Student: The target is an RNA-guided endonuclease of the TnpB family from Aerococcus, possibly one domain of it: QHIDYLQQFSQNAYKFGQAELLCRKGKWFLHVSASKEIDSPDETNIQRIVGIDRGLRQILTIADDTAHTTFYSDKSLMKKRRRFKKLRQSLQAKNTKSSRRRLKTIERRENRWMNDVNHQLSKTLVDRYGANTLFVVEDLTNVTFNTTHHRKQDARYEHHSWRFFDFEEKLMYKALESGSQVLKVSAQFTSQRCPKCESIDRANRQQDKHLFTCQNCGYQSNDDRVAAINIQELGHRYLSSEKNPRFEKVVPIQNY

The starting binder is a nanobody, numbered sequentially along its chain: QVQLVETGGGLVQPGGSLRLSCTASGFLLTLFLMNWVRQAPGKGLEWLSRIRYQYDTIKYADSVKGRFTISRDNAKNTLYLQMNSLQPDDTAVYFCARSPYSLSIQNGKNFSWGQGTQVTVSS

Predicted structure:
Amino acid sequence: QHIDYLQQFSQNAYKFGQAELLCRKGKWFLHVSASKEIDSPDETNIQRIVGIDRGLRQILTIADDTAHTTFYSDKSLMKKRRRFKKLRQSLQAKNTKSSRRRLKTIERRENRWMNDVNHQLSKTLVDRYGANTLFVVEDLTNVTFNTTHHRKQDARYEHHSWRFFDFEEKLMYKALESGSQVLKVSAQFTSQRCPKCESIDRANRQQDKHLFTCQNCGYQSNDDRVAAINIQELGHRYLSSEKNPRFEKVVPIQNY
Amino acid sequence: QVQLVETGGGLVQPGGSLRLSCTASGFLLTLFLMNWVRQAPGKGLEWLSRIRYQYDTIKYADSVKGRFTISRDNAKNTLYLQMNSLQPDDTAVYFCARSPYSLSIQNGKNFSWGQGTQVTVSS
């Protein structure tokens, strides 16, 4: 039995167990124990991973299996969103019984419109990618939307929160009906991690310039595109058997 | 069933070139982190290169950087290793491997290997 096992290794027939990558004297070595075959990740019917960033400037940013990033920011949608914003601000400034009543009417109309947009966007995504797709979105439960320069009211924050959760719900049930899945992942560091060199640094993102510039390797791209790519990366890690994939900063000593 | 099959090994003279192929079945290689690893006679497994997903972010061990090139053909579900300027100390069995992203932290390991292909560099 032991001889047969050793001969399997010596005859280039390998069965590898737990592995560890080590660097010694400038060479990388993979320490592997001879053990039971490890359980494979779920590779059954998933054929595509789609990362979805939900943002304030872009309604959605999509990273999929192509080299291109898809932006859902339709100028007519953004124009209508601005019209609702201007009307809401005008009515809030008047602060009369009549204007407060009108404000509630405008908010209901805006919500119905956003519901229709979320329905169309979620349907478009599910129709575009079909079955066997893992859609990956950030878990926004405790996310604080940064609107400091343009913040006027808490209602602005609550409106964005509702928009994101409504989209998420619509995507989840449509994906399920189509033979696809939705994975929610930690939002931590998704906007700060370089997808090329994996360095995590707050300075990597220049939000007011819509720019991501890695301080370590110089990789440069649109900041929403980078977030979508990083969200997609967590989907890849999930398929590779990471039960709760998330980004973590390396121990500080490695930053020297 | 997950399967990786390496081909393209053989005997080559020093300074020569070979291209190794690894055909994957049972999974799409573009969804996983893929590696090339080799084992010289009487030595441990040496990691050589990896390629990530769809962004072709590629890493090489210093010992092969500039000489070896990892690539893939997504339509054929096949991983490649182009090896140039081969020297006798490149003699080894070469493996392709599907790995988890974190090799040091596992909860149910999912490392998959091919059977390897022999490369021999000698006069």

Where does it sit?

Tutor: All structures and outcomes here are computed predictions, not measurements. The binder's CDR1 and CDR2 meet a helical stretch of the target, I229 to L239, and nearby loop residues such as Q47, D65 and E198. Parts of CDR3 and the framework lie against target F16, L21 and L30.

Student: What does Y55I do in CDR2?

Tutor: The ranking is about the same. Y55 rests against target I229 and hydrogen-bonds to Q232, whereas isoleucine finds no steady partner and the pose shifts. Those tyrosine contacts seem dispensable in this design.

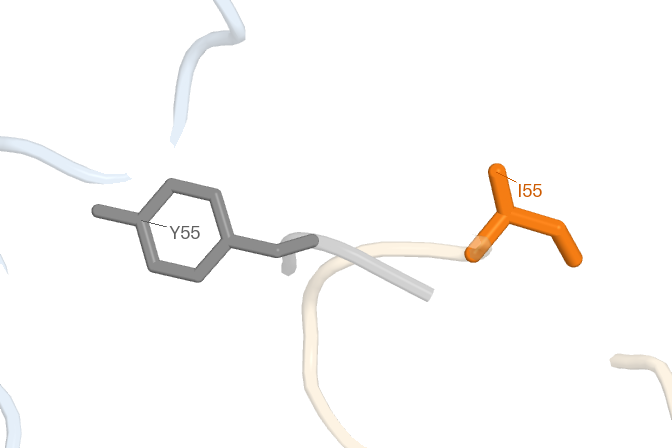
Y55I, with the old binder laid onto the new pose, the old side chain gray and the new orange; target residues, otherwise blue, are too distant to be drawn. The close-ups each come from a single predicted structure, whose polar contacts are dashed; the text goes by what most predictions agree on, which may be fewer bonds.

Student: And F111Y in CDR3?

Tutor: Predicted affinity hardly changes. Phenylalanine touches the nonpolar target residues A19 and L30. The more polar tyrosine holds no stable contact, so that packing probably contributes little.

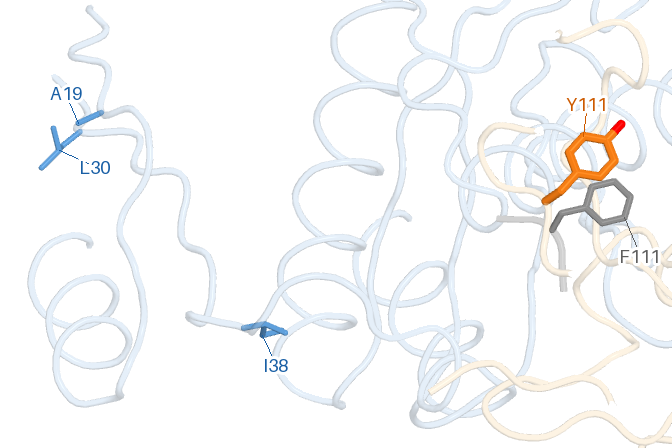
F111Y beside target A19, L30 and I38.

Student: How does K109H, also in CDR3, fare?

Tutor: It ranks level with the start. Lysine lies against target I38, while the shorter histidine only grazes F16 and G17. Binder E46 gains a contact with target K27, without evident benefit.

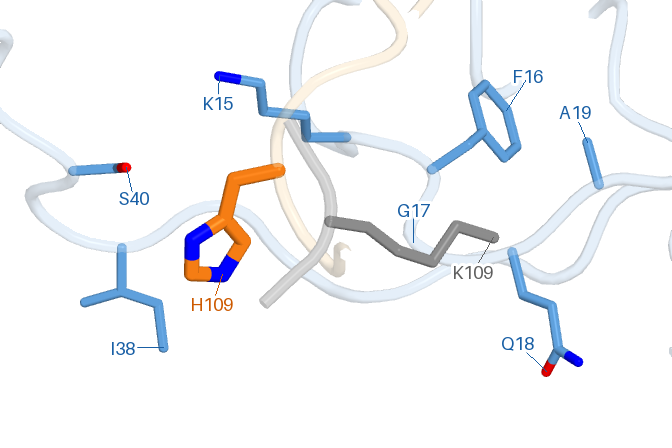
K109H near target F16, G17 and I38.

Student: What about reversing a CDR2 charge with R52D?

Tutor: By the score, it is equivalent. R52 forms salt bridges with target E198 and E233 and a hydrogen bond to the P195 backbone, but sits near the positive R193. Aspartate keeps none of this, and the pose shifts. The contacts don't explain why the loss is tolerated.

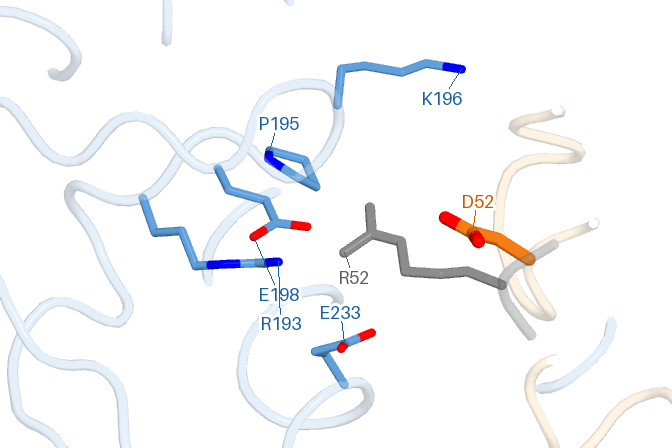
R52D among target R193, P195, E198 and E233.

Student: What happens with L31N in CDR1?

Tutor: The modelled interface deteriorates sharply. Leucine nestles among target I46, Q47, I49 and L239, and its backbone hydrogen-bonds to H236. With asparagine, the binder cannot be placed reliably. A polar amide probably suits this largely hydrophobic patch poorly.

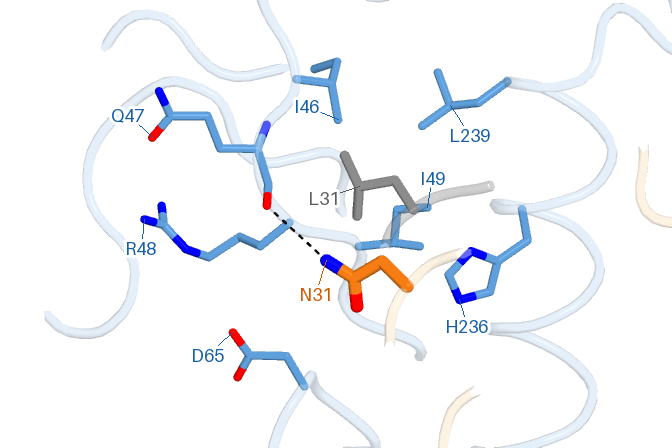
L31N with target I46, Q47, I49, H236 and L239.

Student: And K109N?

Tutor: There is no real change in rank. Asparagine trades the contact with target I38 for a light brush along K15 to Q18. Binder E46 and Q54 gain contacts with target K27 and H236 respectively, while binder R50 loses its salt bridge to target E198.

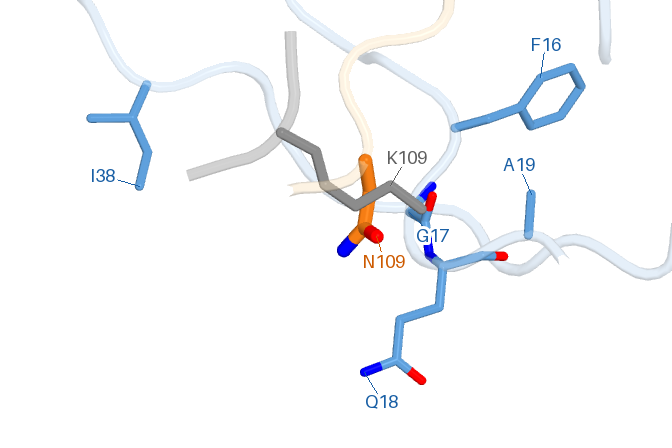
K109N near target F16, G17, Q18 and I38.

Student: What does Q54K do in CDR2?

Tutor: Predicted affinity holds steady. Glutamine hydrogen-bonds to the backbone of target D64 and touches D65. Although D65 is acidic, lysine forms no lasting pair with it, and the pose moves.

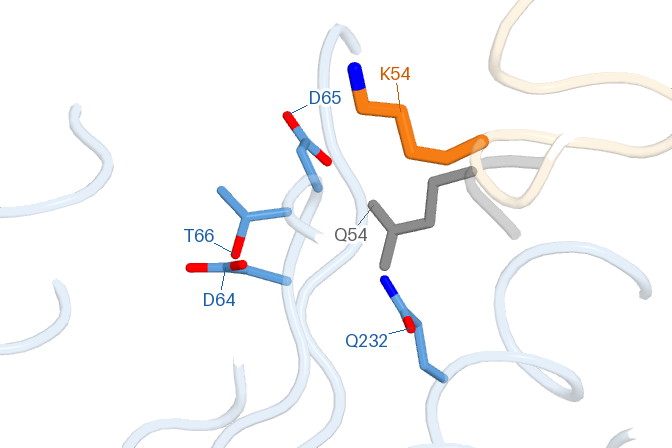
Q54K beside target D64, D65 and Q232.

Student: How about R98S in CDR3?

Tutor: It ranks lower, and the pose becomes uncertain. R98 only skims target S40, P41 and E43, so direct contacts hardly explain this. The arginine may help support the shape of CDR3.

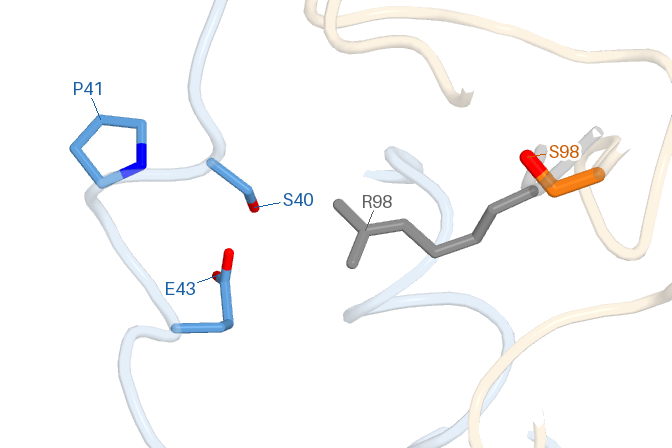
R98S with target S40, P41 and E43.

Student: What does K109D bring?

Tutor: A similar ranking, so the start remains the best design so far. The contact with target I38 disappears, the pose shifts, and aspartate has no steady partner. With histidine and asparagine also tolerated, this position appears indifferent to charge.

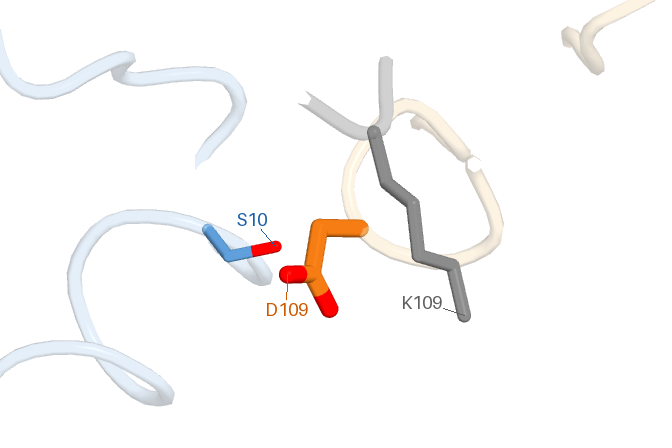
K109D near target S10, with the old binder laid onto the new pose.

Student: And L103T in CDR3?

Tutor: The modelled interface improves, and this mutation is carried forward. Leucine lies against target L21; in a shifted pose, the smaller, polar threonine just brushes N255. Binder Y101 gains a hydrogen bond to target R237, while binder R50 loses its salt bridge to target E198. The benefit may come from how the whole binder settles, since threonine itself touches so little.

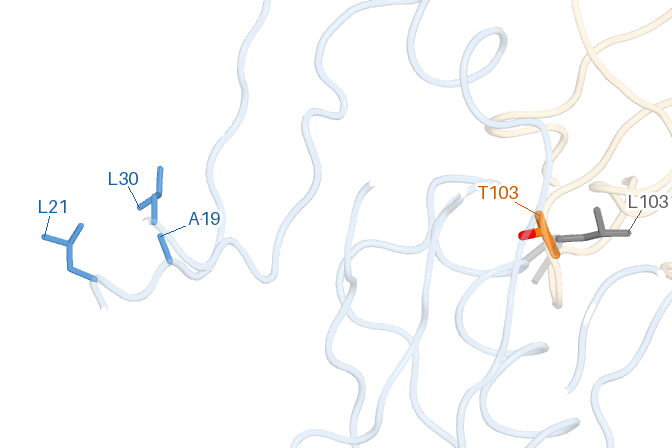
L103T with target A19, L21 and L30.

Student: On that background, what does N110G do?

Tutor: It ties with the best design so far. This CDR3 asparagine grazes target S241, and glycine has no steady contact. A salt bridge between binder R98 and target E43 also goes, suggesting that this pair is not essential.

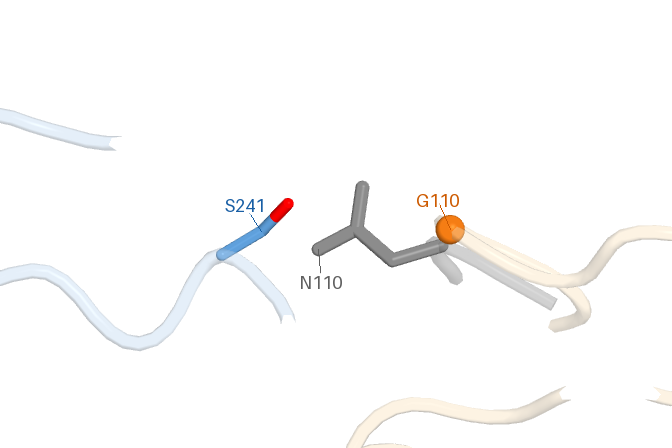
N110G beside target S241.

Student: What about L31S?

Tutor: Predicted affinity decreases greatly. Leucine's fit among target I46, Q47, I49 and L239 gives way to no dependable pose. Serine is small and polar, and its result, like asparagine's, points to a need for hydrophobic bulk.

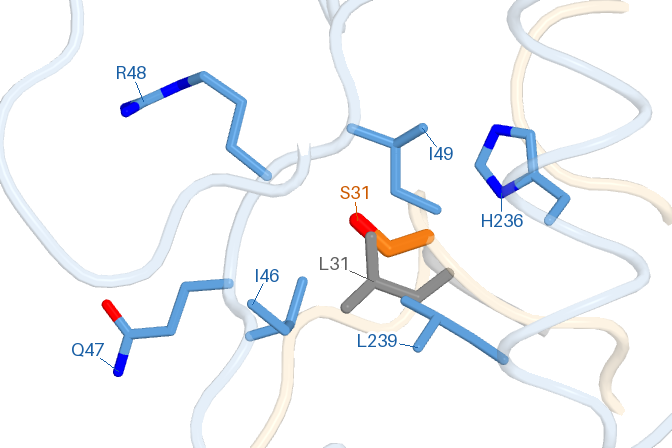
L31S with target I46, Q47, I49 and L239.

Student: How does Y101G in CDR3 fare?

Tutor: It is inferior by the score. Tyrosine lies against target E198 and R237 and hydrogen-bonds to both. Glycine, lacking a side chain, makes only glancing contact with target R237 and S240, and it may also loosen the loop.

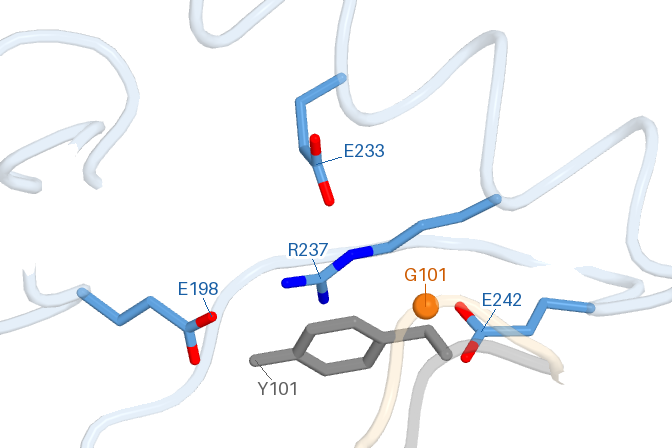
Y101G among target E198, E233, R237 and E242.

Student: And Y101S, which keeps a hydroxyl?

Tutor: That also ranks lower. The pose shifts, and serine hydrogen-bonds to target E242 instead of E198 and R237. Both steps suggest that the ring's reach and packing surface matter, and a hydroxyl alone cannot replace them.

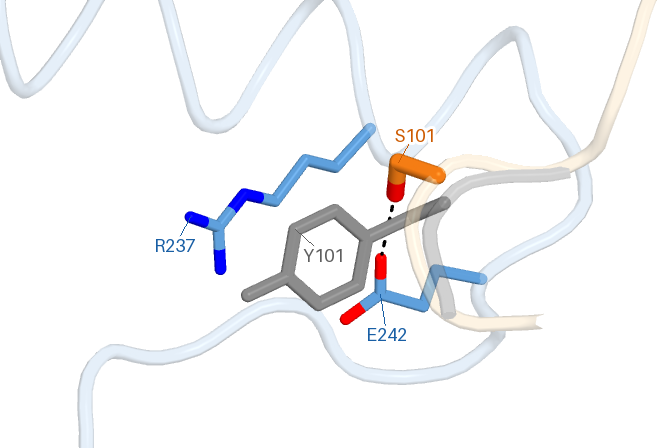
Y101S near target R237 and E242, with the old binder laid onto the new pose.

Student: What does T30R do in CDR1?

Tutor: Predicted affinity increases, making L103T+T30R the best design so far. Threonine scarcely reaches target H236. Arginine forms a salt bridge with target D65 and a hydrogen bond to the Q47 backbone. These plausibly outweigh the hydrogen bond lost between binder Y101 and target R237.

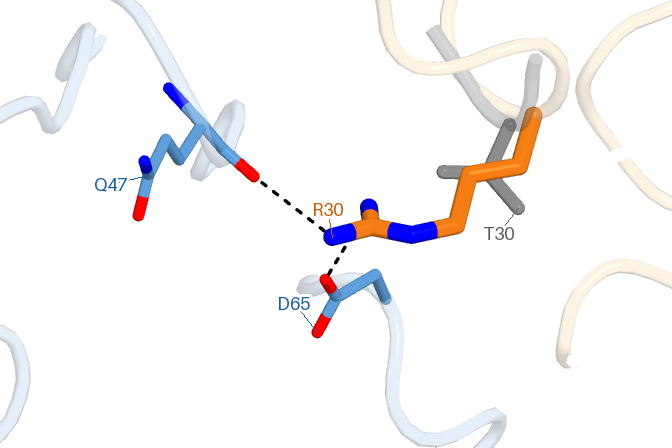
T30R beside target Q47 and D65.

Student: And R30K at that position?

Tutor: The two are comparable by the score, so arginine stays. Lysine keeps the salt bridge to target D65 but not the bond to Q47, while binder Y55 gains a hydrogen bond to target Y219. A long, positive side chain seems to be the useful feature.

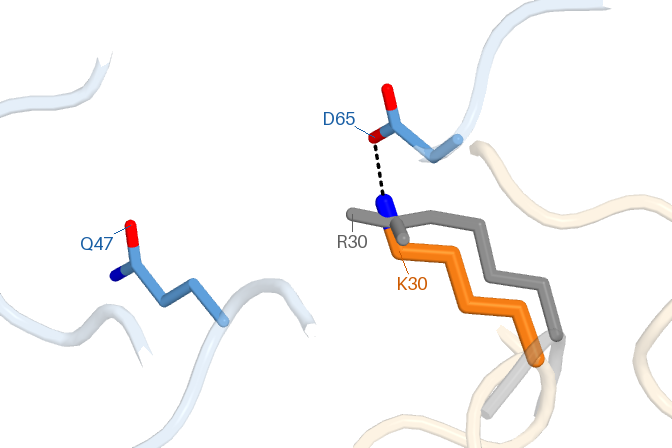
R30K beside target Q47 and D65.

Student: What happens with Y55F?

Tutor: The modelled interface improves greatly, and the mutation is kept. In this background tyrosine rests only against target I229, whereas phenylalanine fits among P195, K196, Y219 and I229. Binder L31 and Q54 also gain packing against target H236 and E233 respectively. Removing the hydroxyl probably lets the ring settle in without burying a polar group. Isoleucine gives no such gain, so ring shape may matter, though that step uses a different background.

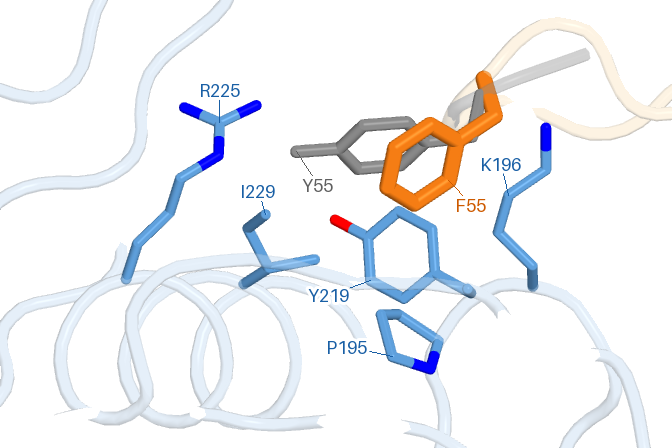
Y55F among target P195, K196, Y219 and I229.

Student: Which design is best overall?

Tutor: L103T+T30R+Y55F, which ranks far higher than the start and has a confidently predicted interface: QVQLVETGGGLVQPGGSLRLSCTASGFLLRLFLMNWVRQAPGKGLEWLSRIRYQFDTIKYADSVKGRFTISRDNAKNTLYLQMNSLQPDDTAVYFCARSPYSTSIQNGKNFSWGQGTQVTVSS

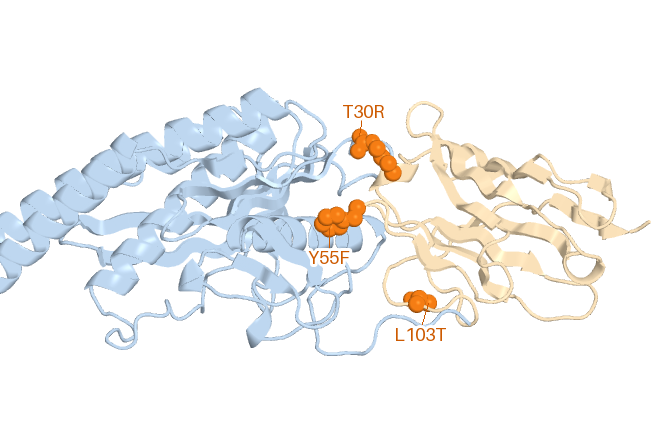
The whole final complex, with the target pale blue, the binder pale orange and the side chains of L103T+T30R+Y55F as orange spheres.

Student: So what does this target want from a binder?

Tutor: The predictions favor hydrophobic packing along the target's helical stretch, with binder L31 against target I46, H236 and L239, and binder F55 among target P195, K196, Y219 and I229. Around these, they favor arginine or lysine at binder position 30 to pair with target D65, and tyrosine at 101 to span target E198 and R237. In CDR3 they also prefer threonine to leucine at 103 and arginine to serine at 98, for less clear reasons.

Binder positions 52, 54, 109, 110 and 111 tolerate the mutations tried, so a modelled contact is not always a necessary one. The changes to avoid are shrinking 101 to glycine or serine and, above all, putting a small polar side chain at 31.